The target is the toxin CcdB from Marivita.

Target sequence: MARQFDVYRTTNDTYVLVLQSDTFDSLATRVVARLVPDDWPDPPLKNLSPKLALGDISLRVQMTQMATLTRQELGTYIGSAAHQRDEIIRATDLLLTDY

Starting minibinder sequence: SMSAREIAEALAEKAAEIVSRGLPKTREEQMLFQKFLALALIWGTDPDEDRALRYFRRNPRIRRVLRELAAFAEAYGFPELARALREV

The predicted pose of the binder on its target:
Amino acid sequence: MARQFDVYRTTNDTYVLVLQSDTFDSLATRVVARLVPDDWPDPPLKNLSPKLALGDISLRVQMTQMATLTRQELGTYIGSAAHQRDEIIRATDLLLTDY
Amino acid sequence: SMSAREIAEALAEKAAEIVSRGLPKTREEQMLFQKFLALALIWGTDPDEDRALRYFRRNPRIRRVLRELAAFAEAYGFPELARALREV
């Protein structure tokens, strides 16, 4: 079951972060944000690109690249970024108010 | 009237419906759709007597964004959600 802040490698071989609250786990889809490697070229809004550490993997969240995926499209579980929830939620606040 | 939790659930549900119809076509609609998702996430994180209610009551910029998103919701045929967003 996909939980908020879980990271998946999708069936299209991309990384995504589940943003959808666990309180809505009955929905058929999950709101996600795209993750890119930490050395990815300049994102459009730097403050909307928090850095995640998942073991030895370092990724950046592209908050301006949210999508809705089915559970099947999520693919393979990689890990959880729940330990960084406050930083992630702060980035969503910035998207709402500053973008 | 819809509660903060009901609004957050409707935002997430209607986002999935918008995607099922096809992604927003213009850059302006895409930006509003991203804000629509961000609002759903904020309200879905801390329900009842929580940060979400305090956040939008204390933030005039959020009220303005809520009016923009209400117009967006109305244009997509979601009048109940649009009314709820305006009444926050």
């Amino acid at each position: 079951m996909a939980r908020q802040f879980d990271v998946y490698r999708t069936t299209n071989d991309t990384y995504v972060l589940v943003l959808q609250s666990d309180t809505f786990d009955s929905l058929a889809t999950r709101v996600v944000a795209r993750l890119v490697p930490d050395d990815w070229p300049d994102p459009p809004l730097k403050n909307l690109s928090p850095k995640l550490a998942l073991g030895d993997i370092s990724l950046r969240v592209q908050m301006t690249q949210m999508a809705t995926l089915t559970r099947q499209e999520l693919g393979t579980y990689i890990g959880s970024a729940a330990h960084q929830r406050d930083e992630i939620i702060r980035a969503t606040d910035l998207l709402l108010t500053d973008y | 009237s819809m509660s903060a939790r009901e609004i957050a659930e409707a935002l997430a549900e209607k986002a999935a419906e918008i995607v099922s119809r096809g992604l927003p076509k213009t850059r302006e609609e895409q930006m509003l759709f991203q804000k629509f998702l961000a609002l759903a996430l904020i309200w879905g994180t801390d329900p009842d007597e929580d940060r979400a209610l305090r956040y939008f009551r204390r933030n005039p910029r959020i009220r303005r964004v809520l009016r923009e998103l209400a117009a967006f919701a109305e244009a997509y045929g979601f009048p109940e959600l649009a009314r709820a967003l305006r009444e926050v």

Every structure and binding effect described here is computed, and none is measured.

Consider Gln34→Arg, Leu41→Gln and Ile42→Ala, all in helix 2 of the binder. Relative to the starting design, predicted affinity for the target is lowered. Neither binder can be placed on the target with confidence, so contacts offer no explanation. The mutations add a positive charge and strip hydrophobic surface from two adjacent positions, and either change might matter.

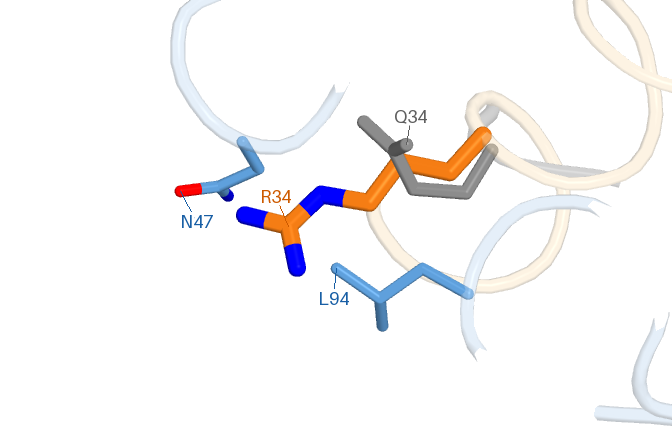
Gln34→Arg with target Asn47 and Leu94, the old binder laid onto the new pose, showing the old side chain in gray, the new one in orange and target residues in blue. Dashes in these pictures mark polar contacts in a single prediction; only those that persist from model to model count as bonds in the text.

Leu37→Tyr, also in helix 2, is predicted to render the binder less potent at binding the target. A branched aliphatic side chain becomes a larger ring with a hydroxyl at its tip. The extra bulk may be hard to accommodate, but without a reliable complex for either sequence that is a guess. We keep the leucine.

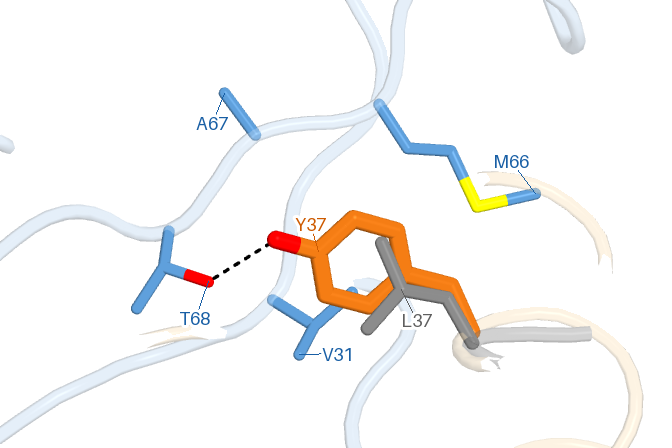
Binder Leu37→Tyr with target Val31, Met66, Ala67 and Thr68.

The variant carrying Glu9→Asp in helix 1, Leu39→Tyr in helix 2 and Arg61→Gly in helix 4 is modelled as a worse binder than the starting design. The binding mode is uncertain before and after. Glycine tends to destabilize helices, and a tyrosine could crowd its neighbours, but these effects cannot be separated from that of the shortened acid.

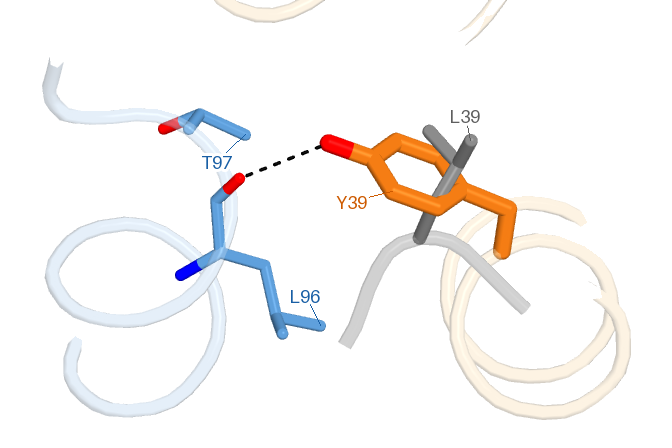
Binder Leu39→Tyr with target Leu96 and Thr97.

For Arg61→Lys alone, the computed verdict is that it makes little difference. This variant does settle into a defined position, with Lys61 on binder helix 4 forming a salt bridge to target Asp98. Arginine offers the same charge, which may explain the similar outcome, although its contacts in the starting design are unknown. The mutation is not carried forward.

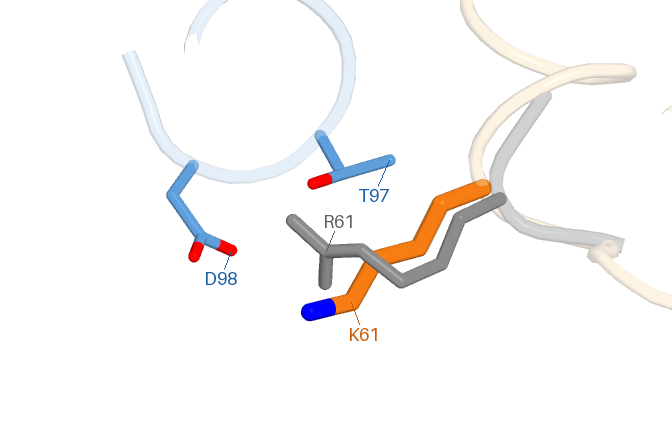
Binder Arg61→Lys with target Thr97 and Asp98.

Take Met31→Tyr, in helix 2. Against the starting design, predicted affinity falls. A flexible, sulfur-containing side chain gives way to a rigid aromatic one, but neither model is certain enough to say what it meets on the target.

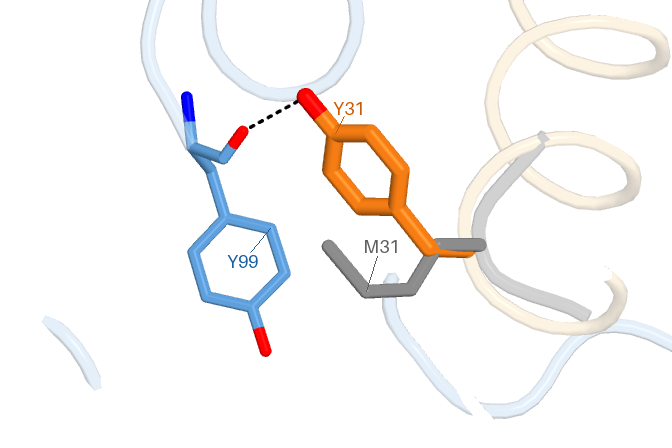
Binder Met31→Tyr with target Tyr99.

Lys35→Arg, one turn further along helix 2, is expected to make the binder less potent. The charge is conserved, so the difference may lie in the shape of the broad guanidinium group compared with a compact amine. There are no dependable contacts to test that idea against.

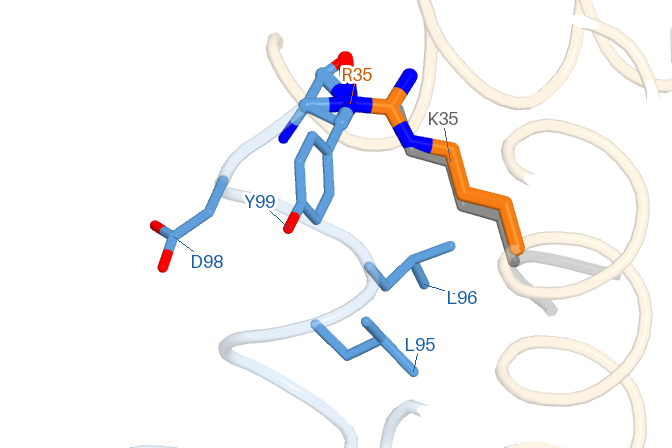
Binder Lys35→Arg with target Leu95, Leu96, Asp98 and Tyr99.

With Ala8→Trp in helix 1, Leu41→Tyr in helix 2 and Leu69→Trp in helix 4, the variant is a poorer predicted binder than the starting design, which remains the best design so far. Three new aromatic side chains are a lot for a small helical fold to absorb. Crowding is plausible, though the docking stays unresolved and no single mutation can be blamed.

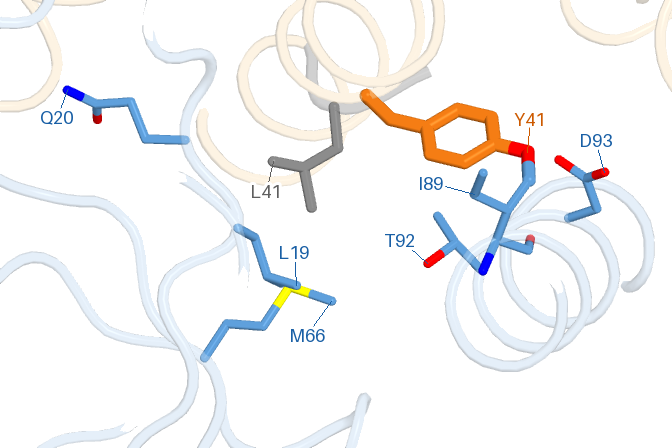
Binder Leu41→Tyr with target Leu19, Gln20, Met66, Ile89, Thr92 and Asp93.

Next come Glu9→Arg in helix 1, Met31→Val in helix 2 and Ile62→Tyr in helix 4, and the prediction is that together they are beneficial. The binder now takes a well-defined position, and each new side chain touches the target. Arg9 lies against target Phe24 and Leu27 and hydrogen bonds to Ser26 in the same loop. Binder Val31 rests on target Tyr99, while Tyr62 hydrogen bonds to target Asp93 and packs against its neighbours Leu96 and Thr97.

Arginine and tyrosine both combine a nonpolar body with a polar tip, which should suit such mixed surfaces. The credit belongs to the set, however, and all three mutations go forward in the best design so far.

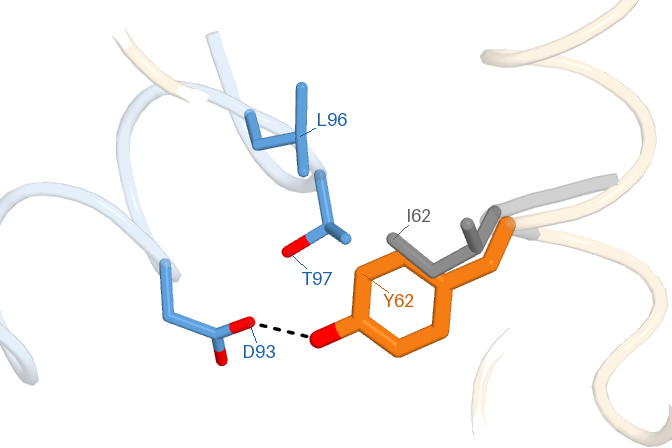
Binder Ile62→Tyr with target Asp93, Leu96 and Thr97.

Now consider Lys35→Trp, Ile42→His and Thr45→His, along helix 2. Relative to the best design so far, predicted affinity drops sharply. Beforehand, Lys35 leans on target Leu96 and hydrogen bonds to the backbone of target Tyr99. Ile42 covers target Thr92, Asp93 and Leu96, and Thr45 hydrogen bonds to target Gln4 while touching target Ile89. Afterwards, no trustworthy complex remains. This face of the helix probably lies too close to the target to accept all three rings, though any one could be the main problem.

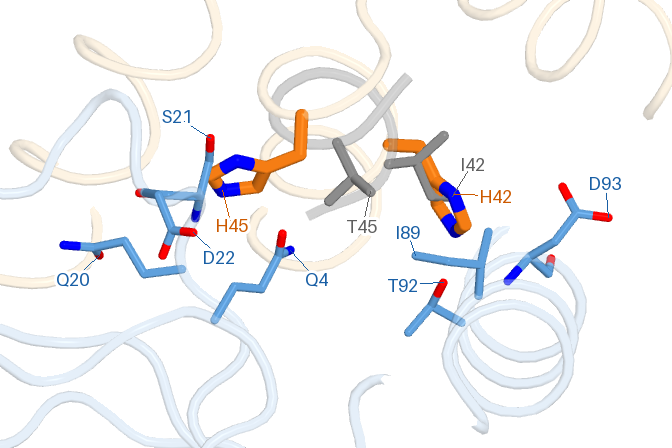
Thr45→His and Ile42→His, laid onto the earlier design's pose, with target residues including Gln4, Ser21, Ile89, Thr92 and Asp93.

Leu41→Asp renders the binder far less potent in the prediction. The leucine projects from helix 2 onto target Leu19, Ile89 and Thr92, a largely nonpolar patch, whereas the aspartate variant has no clear binding mode. The likely cost is twofold: hydrophobic packing is lost, and a carboxylate would have to shed water with no positive partner among those residues.

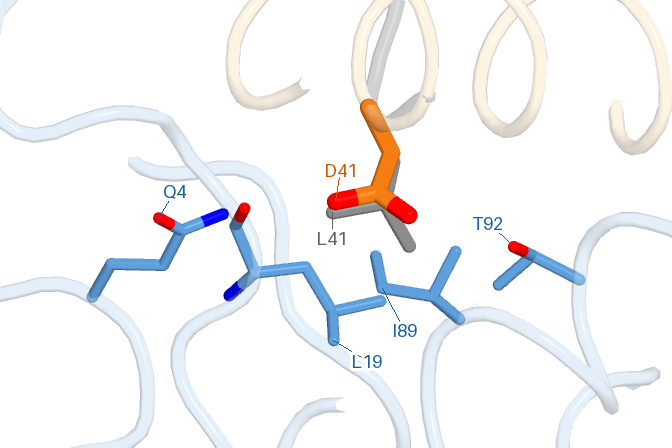
Leu41→Asp, laid onto the earlier design's pose, with target Gln4, Leu19, Ile89 and Thr92.

The variant combining Arg9→Ile in helix 1, Leu37→Met in helix 2 and Arg61→His in helix 4 is computed to bind less well than the best design so far. It gives up the arginine that reaches target Phe24, Ser26 and Leu27, and the leucine that sits against target strand residues Val31 and Met66. It also loses Arg61, which lies along target Thr97, hydrogen bonds to its backbone and pairs with target Asp98. The replacements cannot be placed reliably. Isoleucine has no side-chain donor and histidine is short and mostly neutral, so lost polar contacts are a reasonable suspect, but the methionine may contribute too.

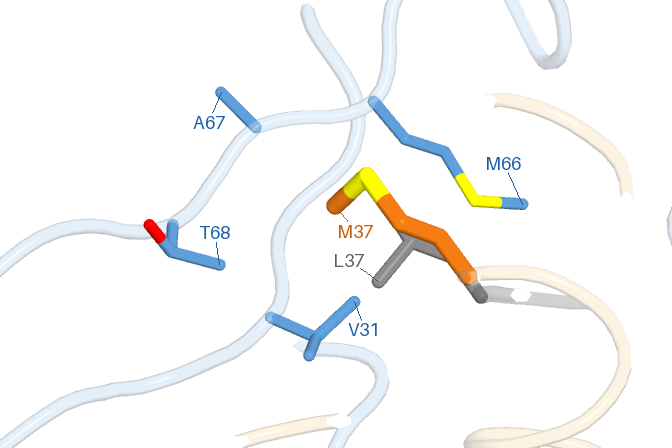
Binder Leu37→Met with target Val31, Met66, Ala67 and Thr68.

On Lys35→Trp, Leu41→Tyr and Thr45→Gln, the computed verdict is strongly detrimental. All three enlarge helix 2 side chains that already touch the target: Lys35 at target Leu96 and Tyr99, Leu41 at the nonpolar patch, and Thr45 at target Gln4 and Ile89. The variant no longer docks convincingly. This again suggests little spare room under helix 2, without telling us which position is least forgiving.

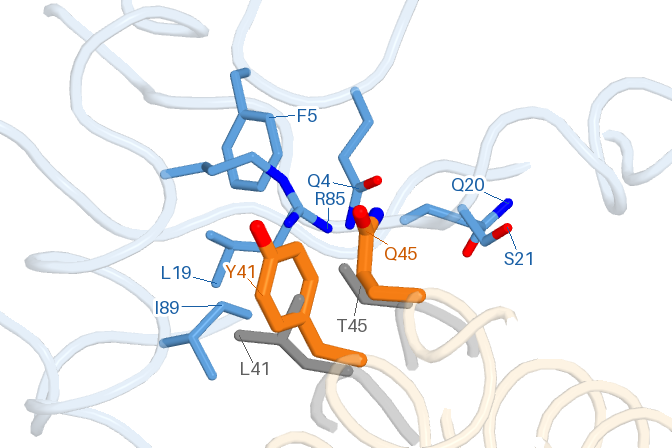
Leu41→Tyr and Thr45→Gln, laid onto the earlier design's pose, with target residues including Gln4, Leu19, Ser21, Arg85 and Ile89.

Tyr55→Arg, in helix 3, is predicted to make the binder much more potent. The tyrosine has no consistent contact with the target, whereas the arginine forms a salt bridge with target Asp93. Elsewhere, binder Leu37 picks up a contact with target Ala67. The simplest reading is that a long, positive side chain supplies a counter-charge for an aspartate already partly covered by the binder. Arg55 joins the best design so far.

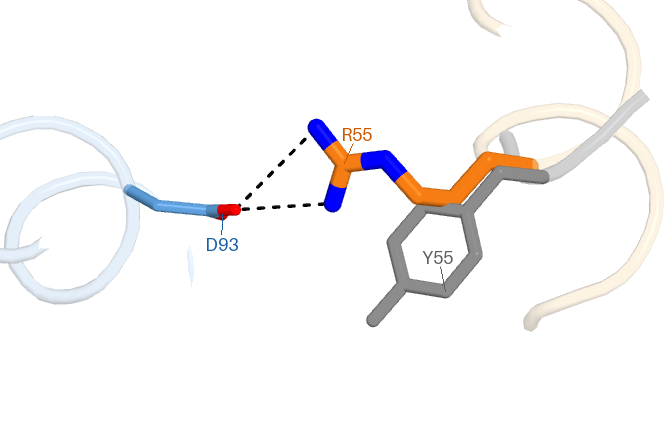
Binder Tyr55→Arg with target Asp93.

The Leu41→Val variant is modelled as a far better binder than the best design so far. From helix 2, valine still touches target Leu19 and Thr92 but no longer reaches target Ile89, and binder Ile42 loses its contact with target Leu96. These losses do not themselves explain the gain. Perhaps a smaller nonpolar side chain lets the helix seat more comfortably, which would fit the poor results with aspartate and with the combinations containing glutamine or tyrosine here. Val41 is carried forward.

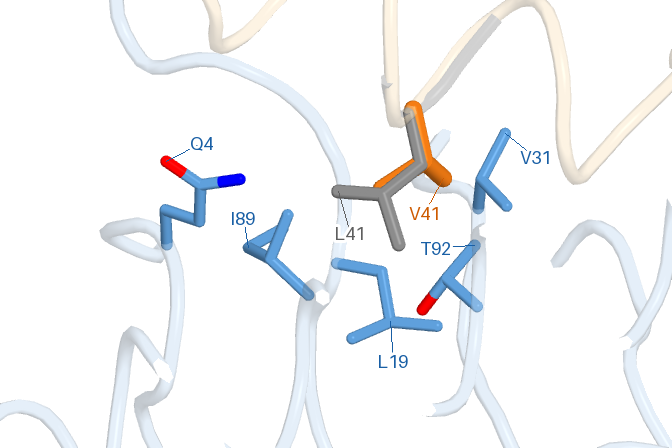
Binder Leu41→Val with target Gln4, Leu19, Val31, Ile89 and Thr92.

For Arg5→Ile, in helix 1, the predicted effect is inconsequential. Both side chains lie against target Phe24, so the arginine's aliphatic stem and the isoleucine presumably offer the ring a comparable surface. We keep Arg5.

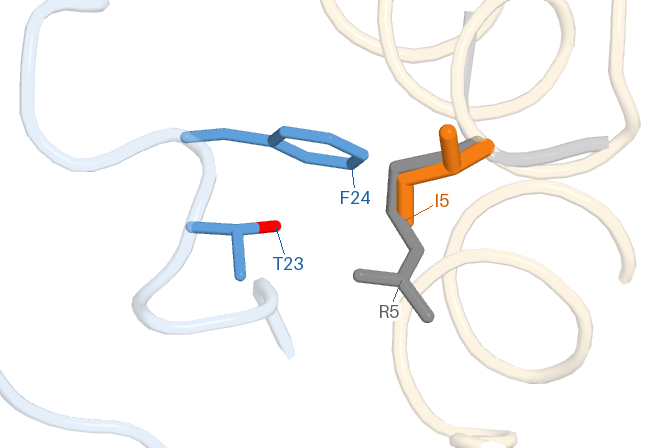
Binder Arg5→Ile with target Thr23 and Phe24.

Consider Tyr62→Thr, in helix 4. Compared with the best design so far, predicted affinity is about unchanged. The tyrosine's hydrogen bond to target Asp93 and its packing against target Leu96 disappear, and threonine only grazes target Thr97. Other contacts shift as well: binder Gln34 trades target Tyr99 for Gln65, and target Leu96 regains binder Ile42 while losing binder Val65. These adjustments may compensate, or Arg55 may be partner enough for target Asp93. Tyr62 stays, although it looks dispensable in this background.

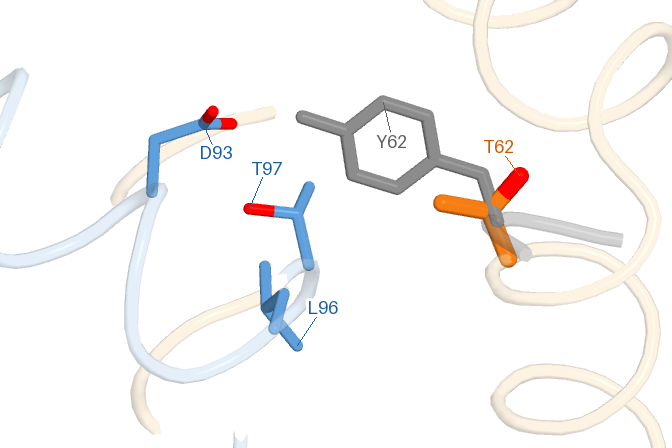
Binder Tyr62→Thr with target Asp93, Leu96 and Thr97.

Ile7→Leu, in helix 1, leaves the binder neither more nor less potent in the prediction. Neither residue makes a lasting contact with the target, and an exchange of similar hydrophobic side chains outside the interface would be expected to do little. Ile7 is retained.

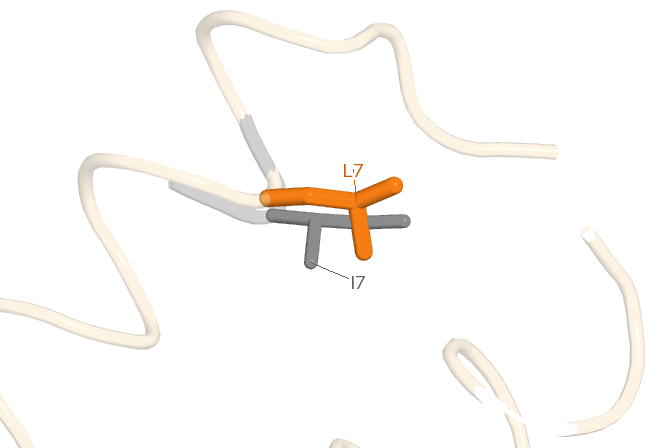
Binder Ile7→Leu, with no target residue near enough to be drawn.

The best design overall carries Glu9→Arg, Met31→Val, Leu41→Val, Tyr55→Arg and Ile62→Tyr. It has a confidently modelled interface and is predicted to bind far better than the starting design.

Final sequence: SMSAREIARALAEKAAEIVSRGLPKTREEQVLFQKFLALAVIWGTDPDEDRALRRFRRNPRYRRVLRELAAFAEAYGFPELARALREV

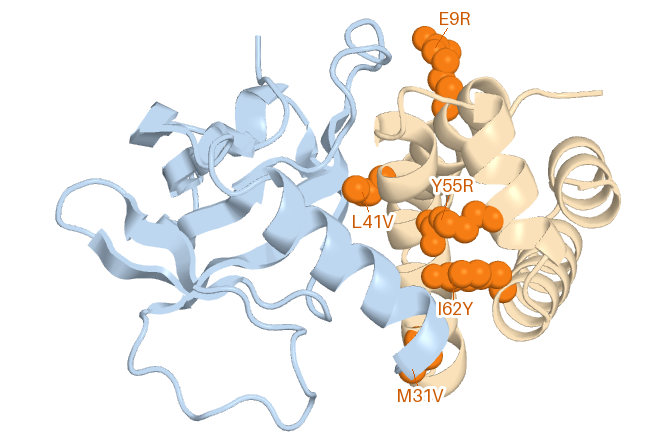
The whole final complex, with the target in pale blue, the binder in pale orange and the side chains that differ from the start as orange spheres.

Against this target, the predictions favor a closely fitting helix 2 with modestly sized nonpolar side chains at its centre. Binder Leu37 meets target Val31, Met66 and Ala67; Ala38 meets target Leu95 and Leu96; Val41 meets target Leu19 and Thr92; and Ile42 meets target Thr92 and Asp93. The evidence is clearest at position 41, where valine is much preferred to leucine. Polar residues flank this core, with Gln34 and Lys35 hydrogen bonding to the target backbone at Met66 and Tyr99 respectively, and Thr45 to target Gln4.

Around that helix, the models favor positive charges opposite the target's acids: arginine at binder position 55 for Asp93, and arginine or lysine at 61 for Asp98. Helix 1 covers the target loop at Phe24 and Leu27, with either arginine or isoleucine serving at position 5. Binder Arg9, Val31 and Tyr62 are supported only as a group, and threonine does about as well at 62 in the final background.

The predictions argue against aspartate at binder position 41 and against loading the contact face of helix 2 with several bulky residues. In the starting background, they also disfavor tyrosine at 31 or 37 and arginine at 35. What they favor is a compact, nonpolar centre, with long, positive side chains reaching the target's aspartates from the neighbouring helices.